# Nanobody design against a bacterial ArsR family transcriptional regulator

Target sequence: MFKAVADPVRLRLLSLIASHDGGEVCVCDLTGTFALTGPTISHHLRVLREAGLITGERRGTWIYYRAEPETLARLAAVLTPGRAPVSA

Starting nanobody, numbered sequentially along the chain: QVQLQESGGGLVQAGDSLRLSCAASGRTISDLFMGWFRQAPGKEREFVAASGYEEIYADSVKGRFTISRNNAKNTVYLQMNSLKPEDTAVYYCVASMFVDYDYVPEPKAWAYWGQGTQVTVSS

Computed backbone of the complex, before any changes:
């Protein structure tokens, strides 16, 4: 989970997905926002999905991504009550 | 639009090697997922290999087949070693601007397809 967001690009990508209107974003909008190739963006999305932070759903020719609220809440809970210890 | 043209197929003996080529036009392959599928007679199209951020292989070809690129020639290769009669199929070059990694083995995840090249491996 934390390893998946330890990359600045992946953190920005997760933030964009989590904050998008309607709670989901089309991959077409993601590729337009970053100056990265499709394979590179696909790799980062896979890392986030394997960590349980997002899900993807194909609708016709496009894939829509959505942040996982329960997994995000777990991440936030570790960081939130001041000084919860984090194991390396 | 991307056009793909395979070459290098043919008839070989079991244990031989063969290299397939796929020349792409319309877009530079550095921006694309590239890959190979195959279809044996009476069977569904089967994933063989893909190149994107990393290389992915079907279990049946791991250690024997290698996918590679020459960006200057806009060409993708499939090096096939230790060929078996079971490798007999029409081999298709495939490409797409985006493929979700969970769907790499699925034919419908791939937007562009070549015409195919026949590989026949006799025992």
């Amino acid at each position: 989970m934390f390893k998946a967001v330890a990359d600045p690009v992946r953190l920005r990508l997760l933030s964009l997905i989590a904050s998008h209107d309607g709670g989901e974003v089309c991959v077409c909008d993601l590729t337009g926002t970053f100056a990265l190739t499709g394979p590179t963006i696909s790799h980062h999305l896979r890392v986030l999905r394997e960590a349980g932070l997002i899900t993807g759903e194909r609708r016709g020719t496009w894939i829509y991504y959505r942040a996982e609220p329960e997994t995000l809440a777990r991440l936030a809970a570790v960081l939130t009550p001041g000084r919860a210890p984090v194991s390396a | 639009q991307v056009q793909l043209q395979e070459s290098g197929g043919g008839l070989v003996q079991a244990g031989d090697s063969l290299r397939l080529s796929c020349a792409a036009s319309g877009r530079t392959i550095s921006d694309l997922f590239m890959g190979w599928f195959r279809q044996a007679p009476g069977k569904e199209r089967e994933f063989v290999a893909a190149s994107g951020y990393e290389e992915i292989y079907a279990d049946s070809v791991k250690g024997r087949f290698t996918i590679s690129r020459n960006n200057a020639k806009n060409t993708v290769y499939l090096q096939m070693n230790s060929l078996k009669p079971e490798d007999t199929a029409v081999y298709y070059c495939v490409a797409s601007m985006f493929v979700d990694y969970d769907y790499v083995p699925e034919p419908k995840a791939w937007a562009y397809w070549g015409q195919g090249t026949q590989v026949t491996v006799s025992s």

All structures and binding outcomes here were computed, not measured in the lab.

## p.Glu54Asp and p.Ala109Glu

Basically, p.Glu54Asp with p.Ala109Glu pushed predicted binding upward, and this mutant became the running best. The starting nanobody had no reliable placement on the target. Now Asp54 in its CDR2 formed a salt bridge with Arg46 on a target helix, and Glu109 in CDR3 formed another with Arg58 on a strand. These separate charge pairs may have anchored the binder.

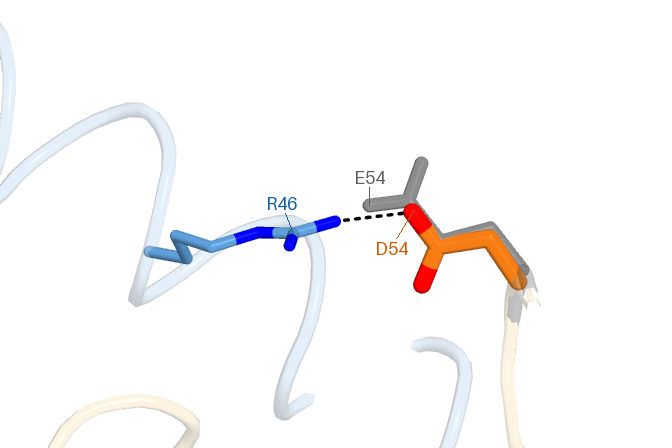
Close-up of p.Glu54Asp, with the old side chain gray, the new one orange and target Arg46 blue. Throughout, dashed lines are the polar contacts of just the one model drawn; only those that persist from model to model count as bonds in the text.

## p.Tyr101Leu and p.Glu109Ala

In the p.Tyr101Leu, p.Glu109Ala mutant, the predicted interaction was greatly weakened. No dependable binding mode remained. Tyr101 in CDR3 had rested against target Ser42 and Arg46, while Glu109 had paired with Arg58. Losing the ring, the charge or both could have been responsible.

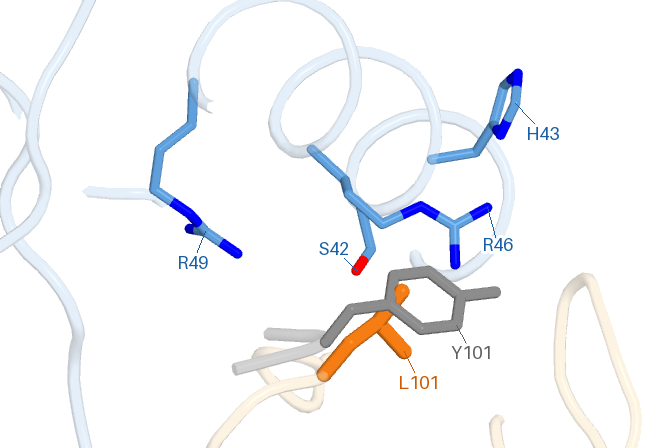
p.Tyr101Leu beside target Ser42, His43, Arg46 and Arg49.

## p.Met97Pro, p.Asp102Glu and p.Lys108Glu

The p.Met97Pro, p.Asp102Glu, p.Lys108Glu form was predicted to grip the target more tightly and became the running best. Within CDR3, position 97 still only grazed target Gly38 and Pro39, and Glu102 kept the salt bridge to Arg49, though not the packing. Position 108 remained at the fringe of Arg58, but the binder's unchanged Glu106 gained a salt bridge to that arginine. A more negative loop plausibly suited this basic surface.

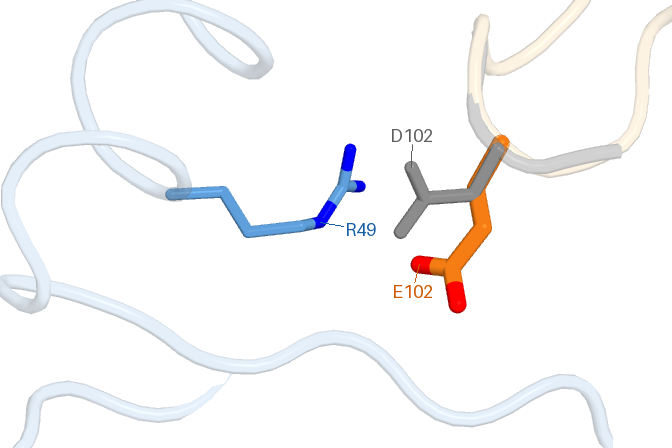
p.Asp102Glu beside target Arg49.

## p.Ile29Val, p.Leu32Trp and p.Phe33Trp

Together, p.Ile29Val, p.Leu32Trp and p.Phe33Trp left the nanobody a far weaker predicted binder, with no trustworthy pose. In CDR1, Ile29 had made no lasting target contact, Leu32 had brushed target Pro39, and Phe33 had packed against Pro39 and Ser42. Two adjacent tryptophans may have been hard to accommodate in this particular background.

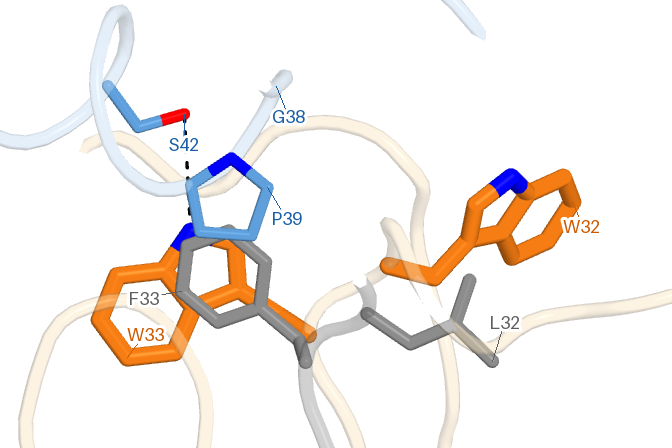
p.Phe33Trp and p.Leu32Trp near target Gly38, Pro39 and Ser42.

## p.Phe33Tyr, p.Asp54Gly and p.Phe98Leu

The binder with p.Phe33Tyr, p.Asp54Gly and p.Phe98Leu was expected to bind far less avidly than the running best. Its placement became uncertain. Glycine could not replace Asp54's salt bridge to target Arg46, and tyrosine added a hydroxyl to the ring beside Pro39. Phe98 in CDR3 had nestled among the target's helical Val27, Thr31, Gly38, Ile41, Ser42 and Leu45, a largely nonpolar patch that leucine might fill poorly.

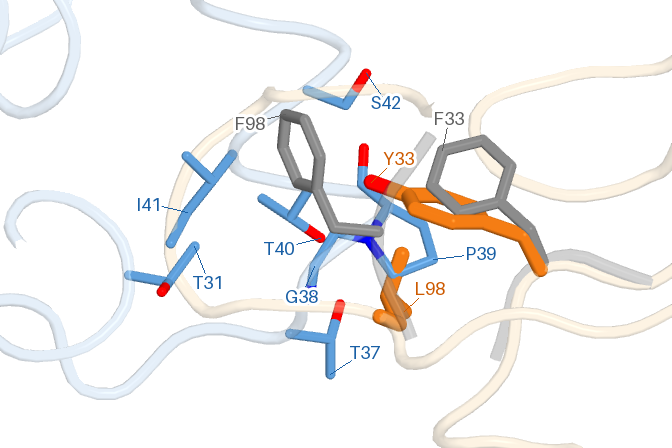
p.Phe98Leu and p.Phe33Tyr laid onto the earlier design's pose, near target Thr31, Gly38, Pro39, Ile41 and Ser42.

## p.Leu32Trp and p.Glu106Leu

Basically, p.Leu32Trp with p.Glu106Leu pushed predicted binding downward. Tryptophan only skimmed target Pro39, as leucine had. Leu106 gave up the salt bridge to Arg58 and found no other stable contact, which seemed the likelier cost. Elsewhere, the binder's Glu109 gained packing against Arg58, while Phe98 lost it against Ile41.

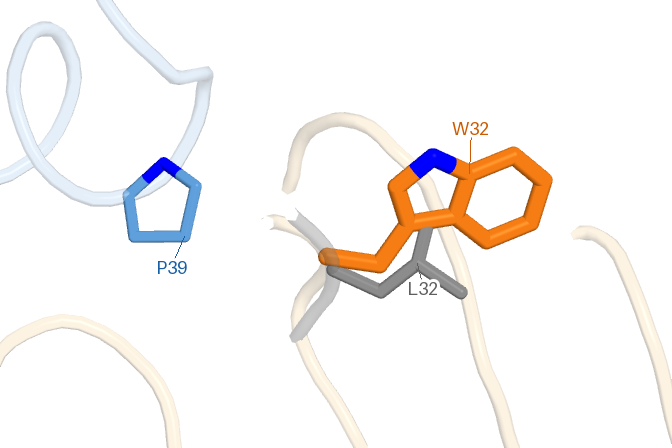
p.Leu32Trp beside target Pro39.

## p.Leu32Trp, p.Phe33Trp and p.Tyr103Phe

In the p.Leu32Trp, p.Phe33Trp, p.Tyr103Phe mutant, the predicted interaction was severely weakened, and no convincing pose emerged. Tyr103 in CDR3 had lain against the target's strand residues Arg58 and Ile63, and phenylalanine removed only its hydroxyl. The tryptophan pair shared with mutant 4 was a suspect in this background, but was not tested alone.

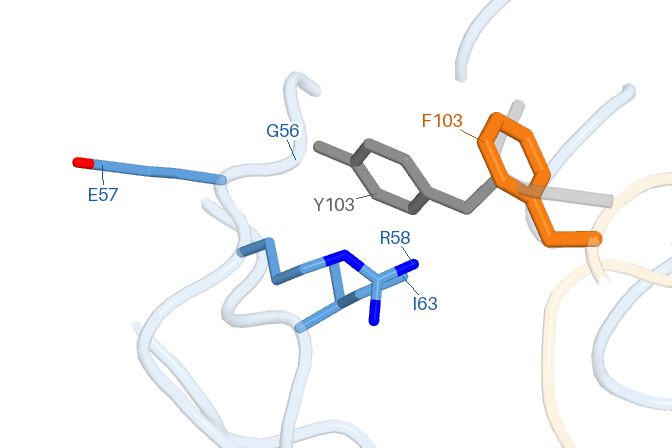
p.Tyr103Phe near target Gly56, Glu57, Arg58 and Ile63.

## p.Phe33Trp, p.Tyr103Phe and p.Pro105Asp

The p.Phe33Trp, p.Tyr103Phe, p.Pro105Asp form was predicted to grip the target more tightly and became the running best. Trp33 retained the packing against target Pro39 and Ser42 and added a hydrogen bond to Ser42, which a phenylalanine ring cannot donate. Phe103 stayed on Ile63 but left Arg58, against which the binder's Glu109 now packed.

Position 105 in CDR3 made no consistent contact before or after, so any effect was probably through loop shape or charge. This mutant differed from the previous one only in having Leu32 and Asp105, showing how much context mattered.

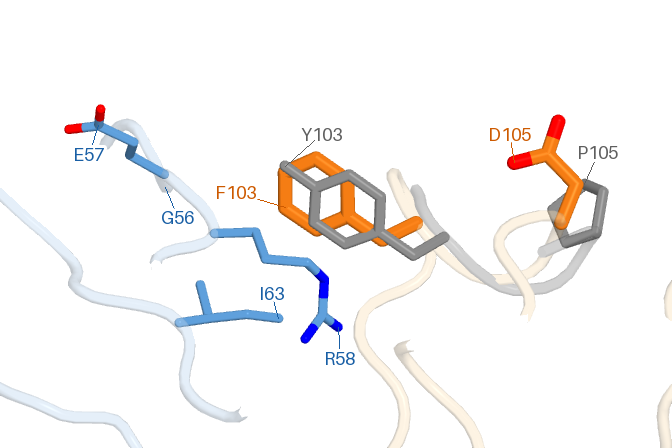
p.Tyr103Phe and p.Pro105Asp, with target Gly56, Glu57, Arg58 and Ile63.

## p.Asp54Glu, p.Glu102Asp and p.Glu109Ala

Combining p.Asp54Glu, p.Glu102Asp and p.Glu109Ala left the nanobody a much weaker predicted binder. Both swapped acids kept their salt bridges, to target Arg46 and Arg49 respectively, although Asp102 no longer packed against Arg49. Ala109 lost its hold on Arg58, the most obvious chemical cost. The binder's Asp31 also slipped off Thr37 in a target loop, and its Tyr53 off Pro39.

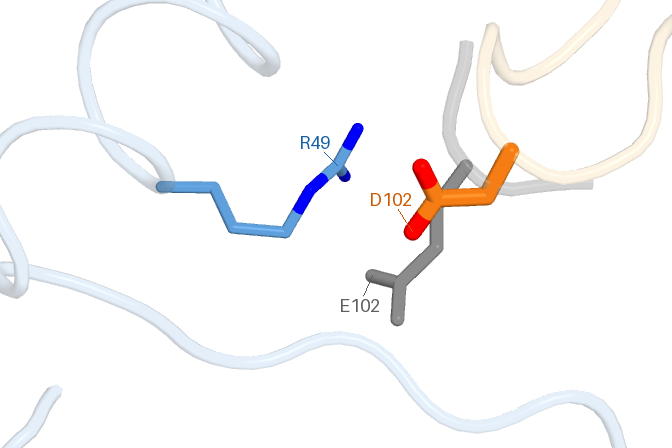
p.Glu102Asp beside target Arg49.

## p.Glu108Gln and p.Glu109Trp

The binder with p.Glu108Gln and p.Glu109Trp was expected to bind less avidly than the running best. Gln108 remained peripheral to target Arg58. Trp109 spread across Arg58, Thr61, Trp62 and Ile63 but could form no salt bridge, and the binder's Tyr53 lost its packing against Pro39. Broader contact apparently did not repay the removal of two negative charges.

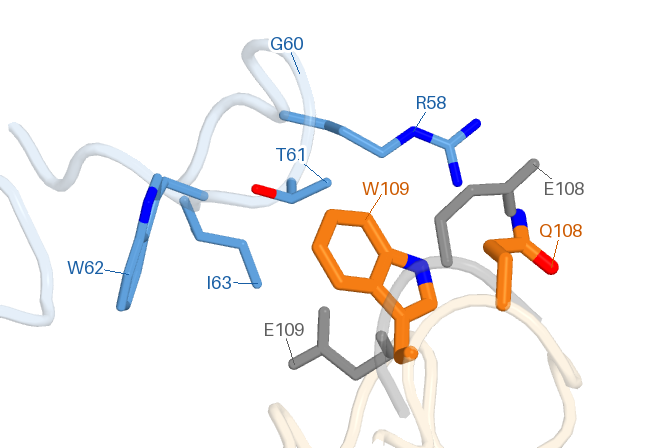
p.Glu109Trp and p.Glu108Gln near target Arg58, Thr61, Trp62 and Ile63.

## p.Gly52Arg, p.Phe98Leu and p.Asp100Asn

Basically, p.Gly52Arg, p.Phe98Leu and p.Asp100Asn pushed predicted binding sharply downward, leaving no credible pose. Arginine put bulk and positive charge in CDR2 where glycine had just reached target Pro39, and leucine again replaced the ring at 98. Asp100 in CDR3 had formed a salt bridge with Arg49, packed against Ile63 and hydrogen-bonded to Tyr65. Neutral asparagine could not preserve that charge pair. Any of the three changes might have done the damage.

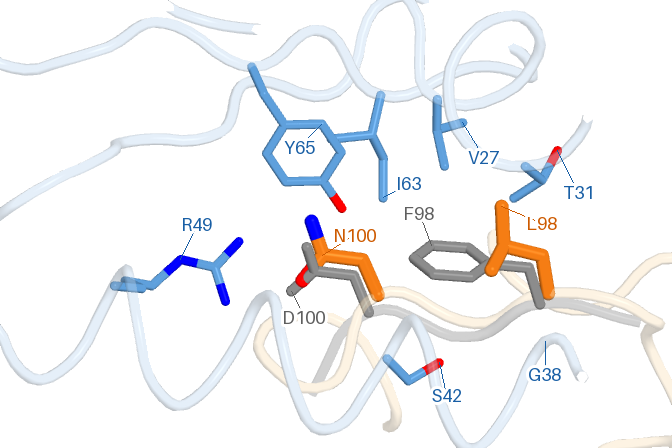
p.Phe98Leu and p.Asp100Asn laid onto the earlier design's pose, near target Val27, Ser42, Arg49, Ile63 and Tyr65.

## p.Ile29Val and p.Leu32Trp

In the p.Ile29Val, p.Leu32Trp mutant, the predicted interaction was strengthened, making it the running best. The contacts did not explain this: position 29 still had no persistent target partner, and position 32 still only grazed Pro39. The same CDR1 residues had accompanied a lost pose in mutant 4, which lacked Phe103 and Asp105. Their effect evidently depended on the rest of the binder.

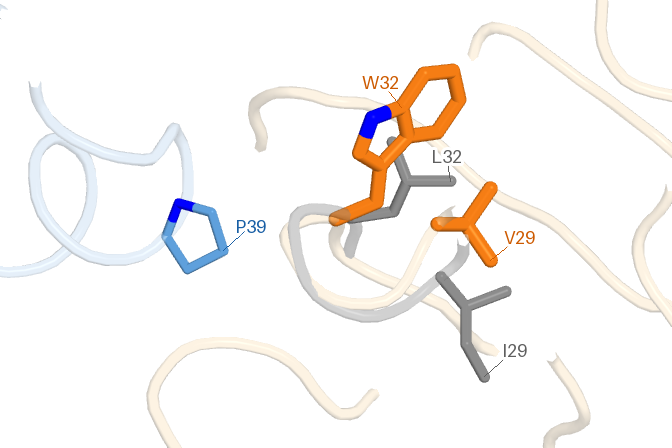
p.Leu32Trp and p.Ile29Val, with target Pro39.

## p.Tyr101His and p.Phe103Tyr

The p.Tyr101His, p.Phe103Tyr form was predicted to grip the target far less tightly. His101 packed against target Arg46 and hydrogen-bonded to it, but lost Ser42. Tyr103 traded packing on Gly56 for packing on Arg58, kept Ile63, and hydrogen-bonded to the backbone of Gly56 and Arg58. Polar groups must shed water to form such bonds, so these additions may not have repaid the lost packing.

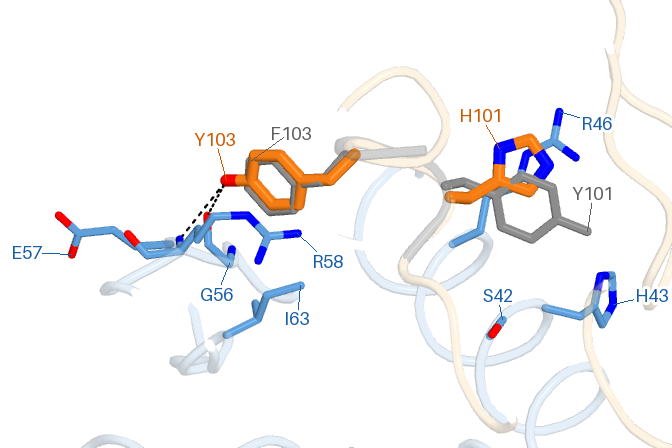
p.Phe103Tyr and p.Tyr101His near target Ser42, Arg46, Gly56, Arg58 and Ile63.

## p.Trp33Phe, p.Phe103Tyr and p.Glu109Ala

Together, p.Trp33Phe, p.Phe103Tyr and p.Glu109Ala left the nanobody a weaker predicted binder. Phe33 kept its packing but lost the hydrogen bond to target Ser42. Ala109 lost the salt bridge and hardly reached Arg58, and the binder's Phe98 came off Thr31. Tyr103 packed against Arg58 and Ile63 and bonded to the Gly56 backbone, apparently without making up for these losses.

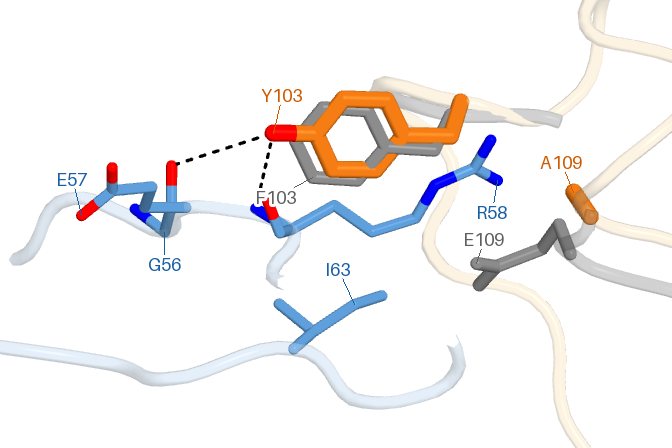
p.Phe103Tyr and p.Glu109Ala near target Gly56, Glu57, Arg58 and Ile63.

## p.Val99Ile and p.Glu102Arg

The binder with p.Val99Ile and p.Glu102Arg was expected to bind less avidly than the running best. Position 99 in CDR3 kept its backbone hydrogen bond to target Ser42. Arg102 still packed against Arg49, but a salt bridge had become a meeting of like charges, the probable penalty. The binder's Phe98 and Glu109 also lost packing against Gly38 and Arg58, respectively.

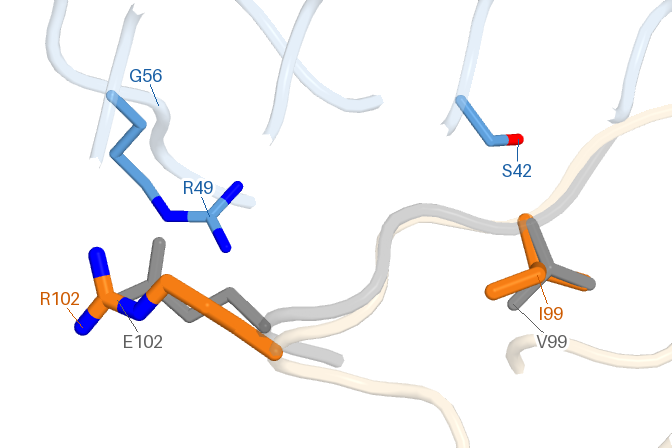
p.Glu102Arg and p.Val99Ile near target Ser42, Arg49 and Gly56.

## p.Gly52Thr, p.Tyr101Phe and p.Glu108Leu

Basically, p.Gly52Thr, p.Tyr101Phe and p.Glu108Leu pushed predicted binding steeply downward. Phe101 preserved the packing against target Ser42 and Arg46, while Thr52 and Leu108 made closer contact with Pro39 and Arg58, respectively. However, the binder's Tyr53 left Thr40 and His43 and gained a hydrogen bond to Thr37, and Asp54 lost its salt bridge to Arg46. A side chain at 52 may have displaced CDR2, though that change was not isolated.

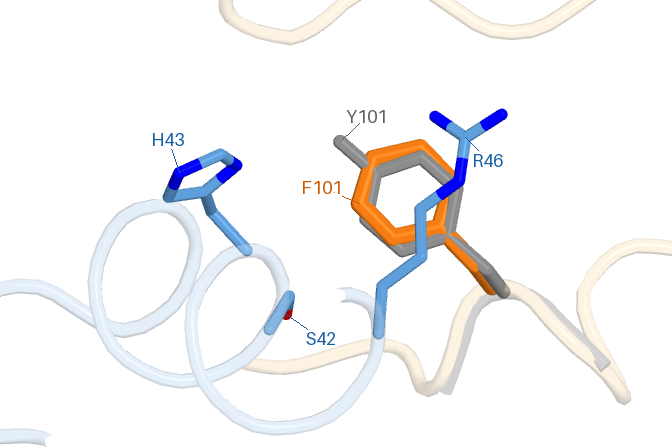
p.Tyr101Phe near target Ser42, His43 and Arg46.

## The final design and what the target wanted

Mutant 12 was the best overall, carrying the changes from mutants 1, 3 and 8 as well as its own. It had a confidently modelled interface and was predicted to bind far better than the start.

Final sequence: QVQLQESGGGLVQAGDSLRLSCAASGRTVSDWWMGWFRQAPGKEREFVAASGYDEIYADSVKGRFTISRNNAKNTVYLQMNSLKPEDTAVYYCVASPFVDYEFVDEPEEWAYWGQGTQVTVSS

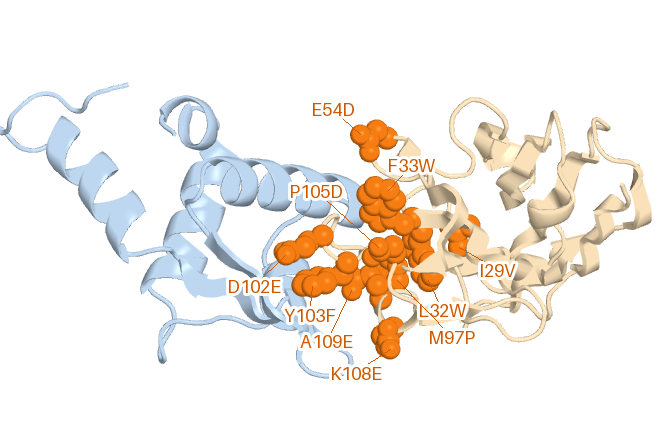
The final complex, with the target pale blue, the binder pale orange and side chains differing from the start as orange spheres.

The predictions favored acidic side chains facing the target's arginines: Asp54 for Arg46, Asp100 and Glu102 for Arg49, and Glu106 and Glu109 for Arg58. Asp100 also hydrogen-bonded to target Tyr65.

They favored aromatic rings along the target's helices: Phe98 in the patch around Val27, Ile41 and Leu45, Trp33 on Pro39 and Ser42, and Tyr101 on Ser42 and Arg46. Phe103 covered Gly56 and Ile63 on the strands. The binder's Tyr53, lying on Pro39, Thr40 and His43, and its Asp31, on Thr37, were never varied. Position 99 contributed through its backbone.

The predictions argued against removing those acids, placing a positive charge opposite Arg49, shrinking the rings at 98 or 101, or enlarging Gly52. Extra packing or hydrogen bonds did not by themselves signal improvement. Since every mutant combined changes, these preferences remained inferences, and the tryptophans at 32 and 33 were favored only in certain backgrounds.